# Antibody mutations at the surface of a putative PDDEXK endonuclease

The target was a putative PDDEXK endonuclease from Burkholderiaceae, or possibly one domain of it. The binder was an antibody Fv directed at a helical face and a nearby loop.

Target sequence: MGMKSRTKGKVGEREIASIICDLTGWNVRRKVRQLDGESDLEGVPGWCVEVKRHATATRGDISAWWGQAVTQAIAEKAAPVLFYRKNRDEWRAVWALPELGAHGYAWTVEGCIELWAFVARESVVSKEAA

Starting Fv: VH: EVQLQQSGAELVRAGSSVKMSCKASGYTFTKYNMNWVKQRPGQGLEWIGYIIPRLGFTKYNEKFKGKTTLTVDKSSSTAYMQLRSLTSEDSAVYFCARLDTGIGLGFMDYWGQGTTLTVSS VL: DIQMTQTTSSLSASLGDRVTISCRASQDISNNLNWYQQKPDGTVKLLIYYTKFLQSGVPSRFSGSGSGTDYSLTISNLEQEDIATYFCQQGNSLTVTFGGGTKLEIK

A model of the two together, with the target as the first chain:
């Protein structure tokens, strides 16, 4: 990865943190010191976040990135979510259906960040009500 | 501790039906899917299907559609498998196995002890 | 369906050996590969999930690796209690499939 790819990644992480904060009210921020296998962000209750900002995103790329999100989520014992964006496109969110679990990418949910945020907020509310 | 206790061995006649049980304890029954796996003597493991207890949704291996019905009783935390129109090919050990839907991976983290079914002519 | 192949059906090794059991998928399963141990008494337990993560209570001499279509289970420092049949299983699709199993014996 060249210098521009690293910078694009950092910008993408800050962007996602800001969006999630706006949608949820959570204090979401980039991790200051990341360890191998850790998610990119902290302050997202119950979720392990992976962020990918690249010029292109093939189905194979997204599938591999989903695998990375799952690996990190196992290590952190949280639910995986992948946010990705390609040039001249919107952010996309990828996560697993609660009832089916996280299988391969073909069995995931993919949509806008707002839909994921609704799901993420509802999981916190349900846990507190219980 | 998580436990899956399966019903006892069955000796049944060809052409009849059998219903076996898998009683779960040590966890919240509706948070995990229940899988069923067949193993004929000296052979490997063959997935039959799963049921999502909260929804009653089932997914079957195509080979077992028409042969098998999976159900649950949420009040007793018990999963059931019914096999119909039994033949000698159905003689096997049948396992129930819990699948964790929390972190969303397709692995079976706890297994029952197995129920041996013998189908006589 | 995704076919899982364990070409070695039986394997003999000595105590203390390092043993590798292979598993191949008919298509990319994106690391969604699990390993199970079936003891001679018929009991089955999970060893490794998602290619490389050890289930609680599994000795560290077990490890897993692989990607794409090719996966392996490694047992270092083989012990008598490791006599068992080892099955791989893919969870990449909702239709679960197992490998044919590899029976491990100690000579």
């Amino acid at each position: 990865m060249g210098m521009k790819s690293r910078t694009k990644g950092k910008v993408g992480e800050r962007e996602i943190a800001s969006i999630i904060c706006d949608l949820t009210g959570w204090n979401v921020r980039r991790k200051v010191r990341q360890l191998d296998g850790e998610s990119d962000l902290e302050g997202v209750p119950g979720w392990c976040v992976e962020v990918k900002r690249h010029a292109t995103a093939t189905r194979g790329d997204i599938s591999a990135w989903w695998g990375q999100a799952v690996t990190q989520a196992i290590a952190e014992k949280a639910a995986p979510v992948l946010f990705y964006r390609k040039n001249r496109d919107e952010w996309r969110a990828v996560w697993a259906l609660p009832e089916l679990g996280a299988h391969g990418y073909a069995w995931t949910v993919e949509g806008c960040i707002e839909l994921w945020a609704f799901v993420a907020r509802e999981s916190v509310v349900s846990k507190e009500a219980a | 501790e998580v436990q899956l206790q399966q019903s006892g061995a069955e000796l049944v006649r060809a052409g009849s039906s059998v219903k076996m049980s898998c009683k779960a304890s040590g966890y919240t029954f509706t948070k995990y899917n229940m899988n069923w796996v067949k193993q004929r003597p000296g052979q490997g493991l063959e997935w039959i299907g799963y049921i999502i207890p909260r929804l009653g949704f089932t997914k079957y291996n195509e080979k077992f559609k028409g042969k098998t019905t999976l159900t649950v009783d949420k009040s007793s935390s018990t999963a059931y498998m019914q096999l119909r129109s039994l033949t000698s090919e159905d003689s096997a050990v049948y396992f129930c196995a819990r699948l964790d839907t929390g972190i969303g991976l397709g692995f079976m983290d706890y297994w029952g002890q197995g129920t041996t079914l013998t189908v006589s002519s | 369906d995704i076919q899982m192949t364990q070409t070695t059906s039986s394997l003999s090794a000595s105590l203390g050996d390092r043993v590798t059991i292979s598993c191949r998928a008919s298509q990319d399963i994106s690391n969604n590969l699990n390993w199970y141990q079936q003891k001679p008494d018929g009991t089955v337990k999970l060893l490794i999930y998602y290619t490389k993560f050890l289930q609680s209570g599994v000795p560290s001499r077990f490890s897993g690796s692989g990607s794409g279509t090719d996966y392996s289970l490694t047992i270092s420092n083989l012990e008598q209690e490791d006599i068992a049949t080892y099955f791989c299983q893919q969870g990449n699709s909702l239709t679960v499939t197992f490998g044919g199993g590899t029976k491990l014996e100690i000579k």

Residues were numbered sequentially along each chain, not by an antibody scheme. All structures and effects on binding were predicted by a model; none was measured in a laboratory.

In the starting complex, light CDR-L2 and heavy CDR-H3 covered the target helix bearing V70, T71 and I74. Heavy CDR-H1 and CDR-H2 met target E99, while light CDR-L3 lay along target L100, H103, G104 and W107. Each mutant was built from, and compared with, the best design so far, called the working design.

## Heavy L105Y + light F53Y + light N92Y

This mutant scored above the starting Fv and became the working design. Heavy Y105 and light Y53 still packed on target I74 but gave up V70 and T71, respectively. Light Y92 kept its backbone hydrogen bond with target G104 and added packing there. Elsewhere, heavy Y50 and I52 reached target L100, and heavy T101 bonded to the target P98 backbone. No single tyrosine could be credited.

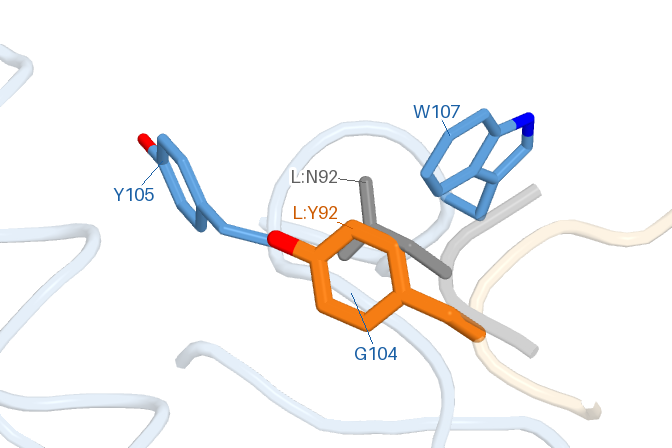
Light N92Y near target G104, Y105 and W107, with the old side chain gray, the new one orange and target residues blue. In every panel, a dashed line is a polar contact in that particular model; the text goes by what most predictions agree on, which may be fewer bonds.

## Heavy R54N + T101F

The pair ranked far worse, and the model could not place the Fv reliably. Heavy R54 had formed a salt bridge with target E99, and heavy T101 had bonded to the target P98 backbone and packed on L100 and G101. Asparagine lacks the charge and phenylalanine the hydroxyl, so either could have contributed.

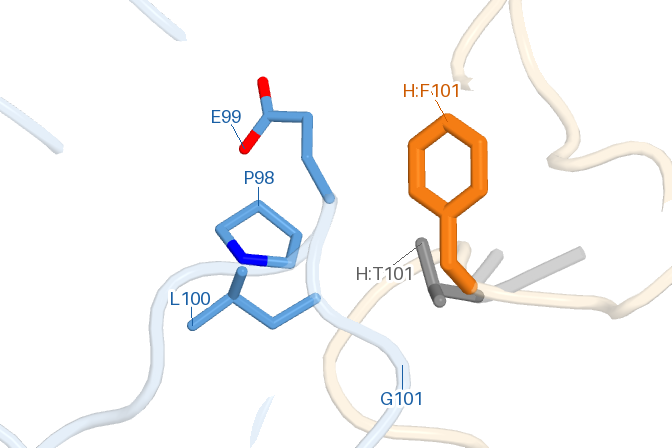
Heavy T101F beside target P98, E99, L100 and G101.

## Heavy Y105F + heavy F107I + light Y53F

A large predicted loss followed, leaving no dependable pose. Both tyrosines had packed on target I74, whereas heavy F107 had made no consistent target contact. The missing hydroxyls or altered support for CDR-H3 might have been responsible, but the contacts did not say which.

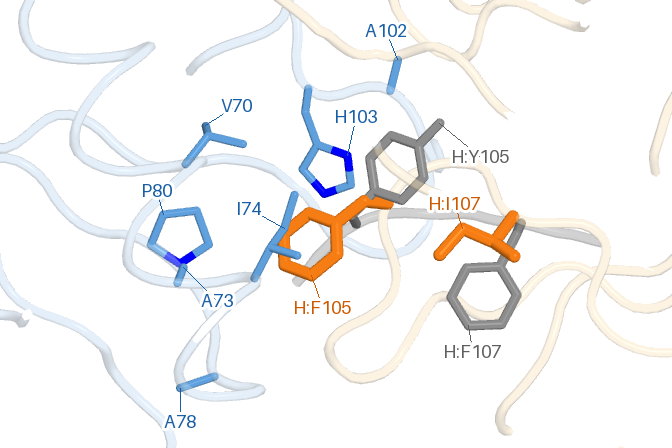
Heavy Y105F + F107I near target V70, I74 and H103.

## Heavy I103W + Y105I

This combination scored below the working design. Heavy W103 added target I74 to its K77 contact, and heavy I105 stayed on I74. However, the pose shifted, separating heavy Y50 from target L100 and breaking the backbone bond between heavy G104 and target A102. Extra helix contact apparently did not offset these losses along the loop.

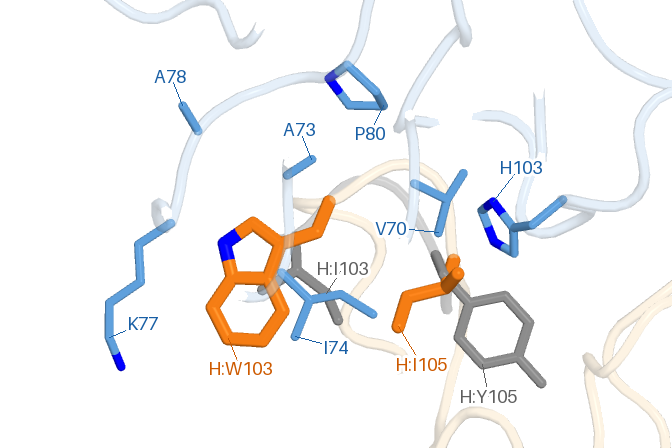
Heavy I103W + Y105I near target I74 and K77, with the old binder laid onto the new pose.

## Heavy T101I + I103V + Y105L

By the model, this mutant was far less likely to bind, and its placement was uncertain. The original CDR-H3 residues had touched the target's P98 region, K77 and I74, respectively. Isoleucine kept threonine's branching but could not make a side-chain hydrogen bond, one possible cause among the three mutations.

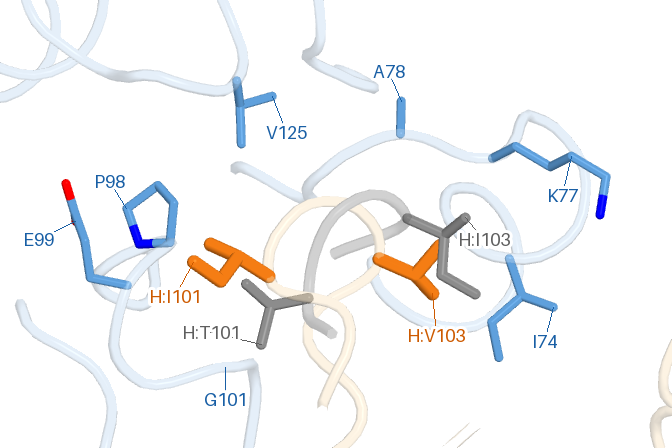
Heavy T101I + I103V near target K77, P98, E99 and G101.

## Light G91N

Light G91N gave a predicted gain and was carried forward. Glycine had offered target H103 only a backbone hydrogen bond; asparagine bonded backbone to backbone and also packed against the histidine. The pose shifted, letting heavy N33 and Y50 bond to the target backbone at E99 and L100, and heavy F57 pack on L100. This closer fit probably outweighed the loss of heavy T101's bond to target P98.

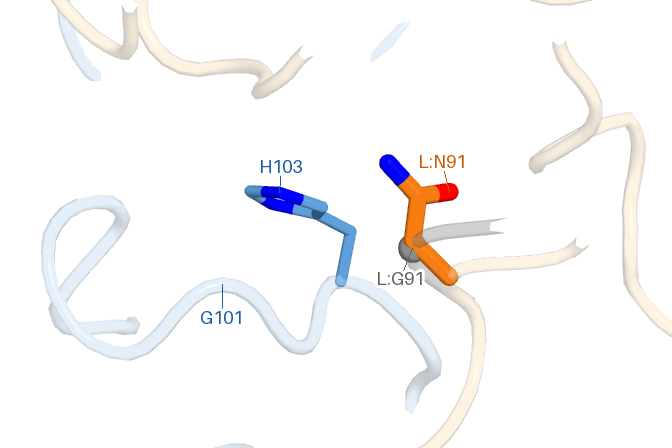
Light G91N beside target G101 and H103.

## Light L94Y

The mutation was predicted to be harmful. Leucine had packed on target L100, A102 and W107, whereas tyrosine only grazed W107. The larger, rigid ring seemed a poor match for this nonpolar patch.

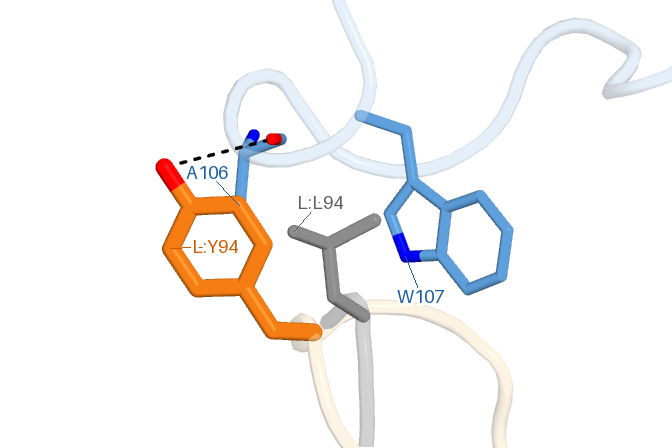
Light L94Y near target A106 and W107, with the old binder laid onto the new pose.

## Light Y50L

Light Y50L scored far below the working design, and no reliable complex emerged. Tyrosine had spanned target V70, T71 and I74 and hydrogen-bonded to T71. Leucine lacks both the broad ring and the hydroxyl, which likely suited this partly polar helix face.

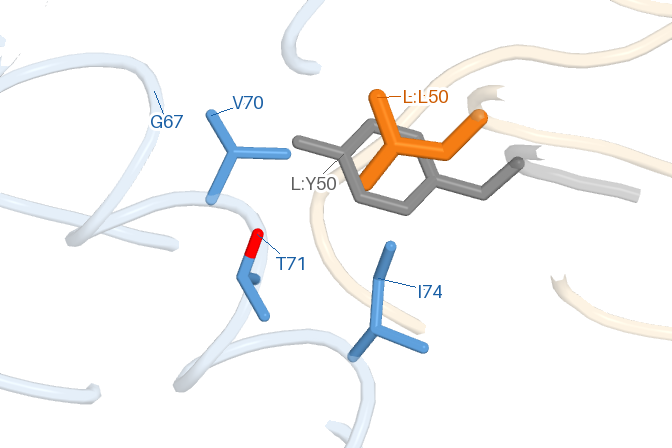
Light Y50L facing target G67, V70, T71 and I74.

## Heavy I52F + light Y49F + light Y53P

The triple mutant ranked far worse. Heavy F52 lost isoleucine's packing on target E99, while light P53 still packed on target I74 and light F49 remained at its edge. Heavy T101 also left target E99, and light Y92 and S93 lost contacts with target H103 and W107. The disruption centred on the E99–W107 stretch, but its source was unresolved.

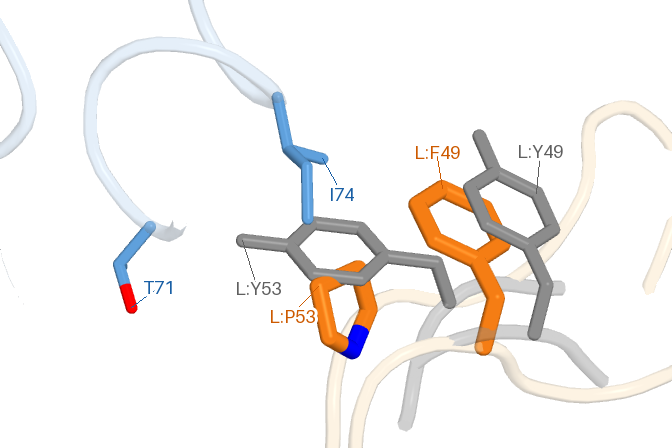
Light Y53P + Y49F near target T71 and I74.

## Heavy L99M + light L94M

The two methionines produced a predicted loss. Heavy position 99 gave up a marginal contact with target G101, and light M94 held target L100 and W107 but not A102. Heavy Y50's packing on target L100 and heavy G106's bond to target H103 also disappeared. New contacts from heavy T101 and I103 apparently did not compensate.

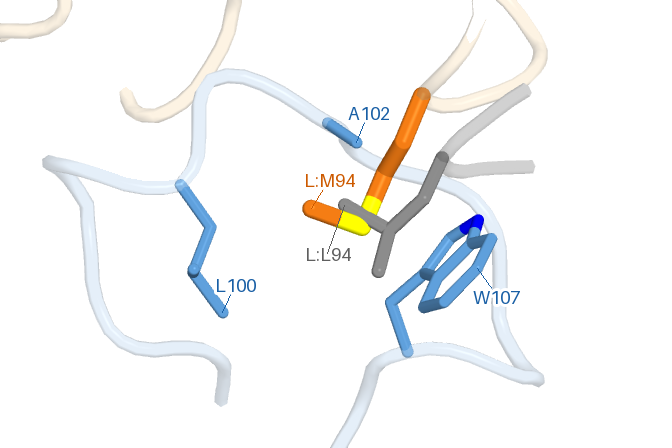
Light L94M beside target L100, A102 and W107.

## Heavy Y105W

Tryptophan here was predicted to be very harmful. Tyrosine had bridged target I74 and H103, but tryptophan kept only I74. Despite new hydrogen bonds elsewhere, heavy Y50 and F57 lost their hold on target L100, suggesting that the bulkier ring unsettled the wider interface.

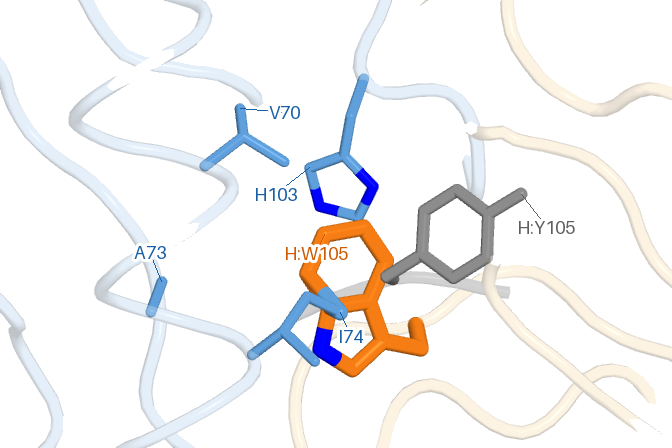
Heavy Y105W near target V70, A73, I74 and H103.

## Heavy I103V

This mutant ranked about level with the working design and was not kept. Valine packed on target K77 as isoleucine had, so the extra carbon appeared dispensable.

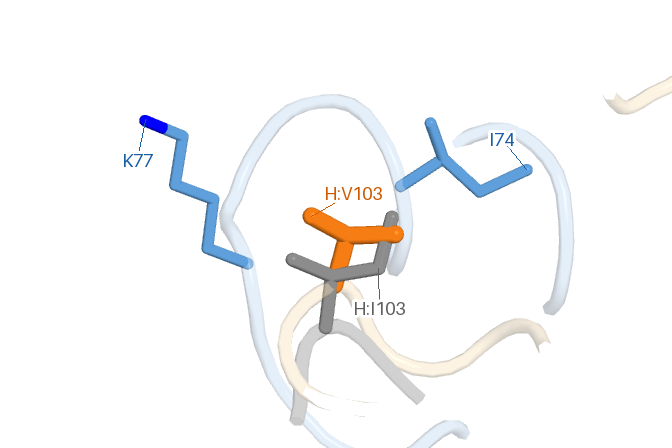
Heavy I103V beside target I74 and K77.

## Heavy T101K

The model judged this mutant much less likely to bind and found no convincing pose. Threonine had packed on target P98 and E99, and a long, charged lysine probably fitted poorly despite the nearby glutamate. Together with the phenylalanine and isoleucine mutants, this suggested a need for a small polar residue, although only lysine was tested alone.

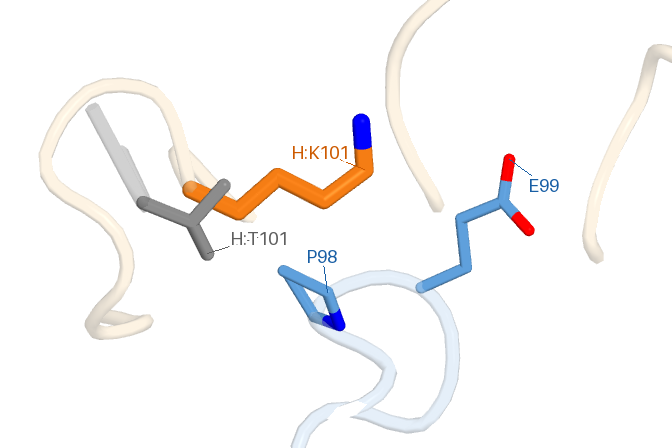
Heavy T101K next to target P98 and E99.

## Light S93D + T95P

The pair ranked better and became the working design. Light D93 replaced serine's packing on target W107 with a hydrogen bond, a natural pairing of carboxylate and indole NH. Light position 95 made no lasting target contact before or after, though proline may have stiffened CDR-L3. The predicted gain came despite lost light-chain contacts with target H103 and L100, and could not be assigned to either mutation.

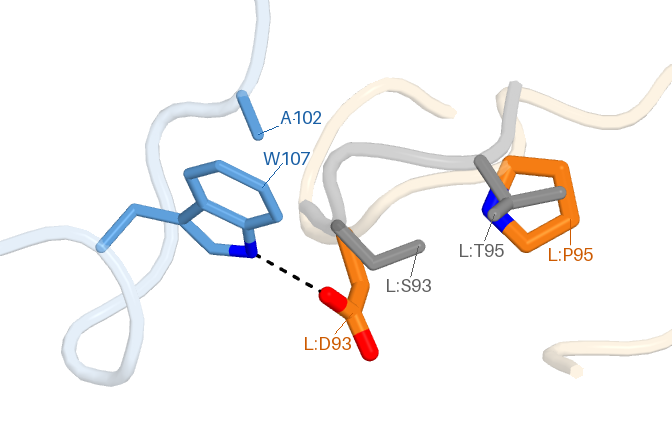
Light S93D + T95P near target A102 and W107.

## Heavy F57G + heavy K59I + light Y92D

The score was essentially unchanged, and the working design was retained. Heavy G57 lost the packing on target L100, and heavy I59 lost a slight contact with target W107. Light D92 no longer packed on target G104 but kept the backbone bond. Even heavy R54's salt bridge with target E99 disappeared, while light N32 regained target H103. The contacts did not explain this tolerance.

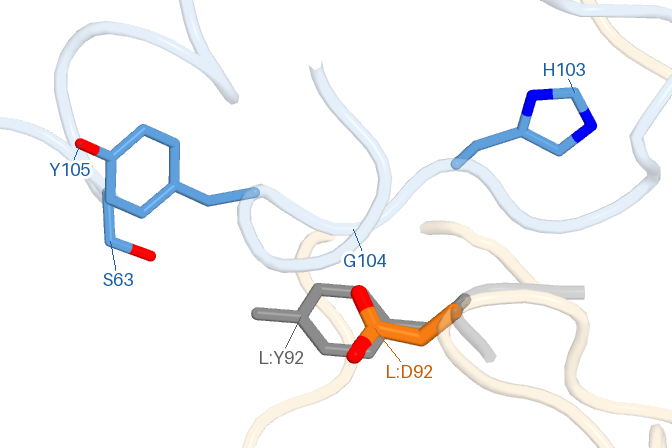
Light Y92D near target S63, H103, G104 and Y105.

## Heavy G56D

Heavy G56D was predicted to be harmless but brought no benefit, and was not adopted. Neither residue contacted the target consistently, so the added charge probably faced solvent.

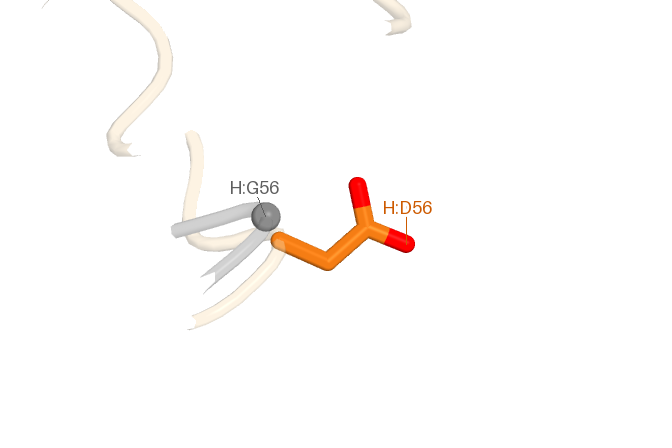
Heavy G56D, with no target residue close enough to be drawn.

## The resulting design and the target's preferences

The best design carried heavy L105Y and light F53Y + G91N + N92Y + S93D + T95P. It ranked far better than the starting Fv, with a confidently predicted interface.

Final Fv: VH: EVQLQQSGAELVRAGSSVKMSCKASGYTFTKYNMNWVKQRPGQGLEWIGYIIPRLGFTKYNEKFKGKTTLTVDKSSSTAYMQLRSLTSEDSAVYFCARLDTGIGYGFMDYWGQGTTLTVSS VL: DIQMTQTTSSLSASLGDRVTISCRASQDISNNLNWYQQKPDGTVKLLIYYTKYLQSGVPSRFSGSGSGTDYSLTISNLEQEDIATYFCQQNYDLPVTFGGGTKLEIK

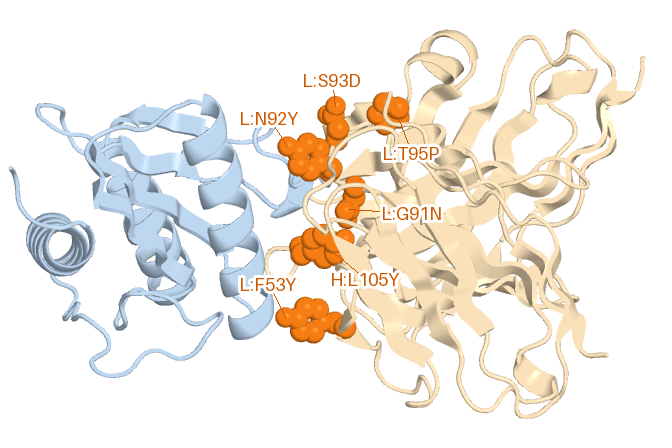
The whole final complex, with the target pale blue, the binder pale orange and side chains differing from the start as orange spheres.

On the target helix, the predictions favored tyrosines: light Y50 across V70, T71 and I74, and heavy Y105 bridging I74 and H103. Light Y53 also covered target I74, but was never varied alone.

Along the target loop, they favored backbone hydrogen bonds supported by compact side chains. Light N91 engaged target H103, light L94 packed on target A102 and W107, and heavy T101 fitted against target P98 and E99. An acceptor at light 93 plausibly suited target W107. Heavy Y50's packing on target L100 was lost in several poorer mutants and appeared worth preserving.

The model was more permissive of valine at heavy 103, aspartate at heavy 56 and, in combination, changes at heavy 57, heavy 59 and light 92. The clearest mutations to avoid were leucine at light 50 and longer or bulkier side chains at heavy 101, heavy 105 and light 94.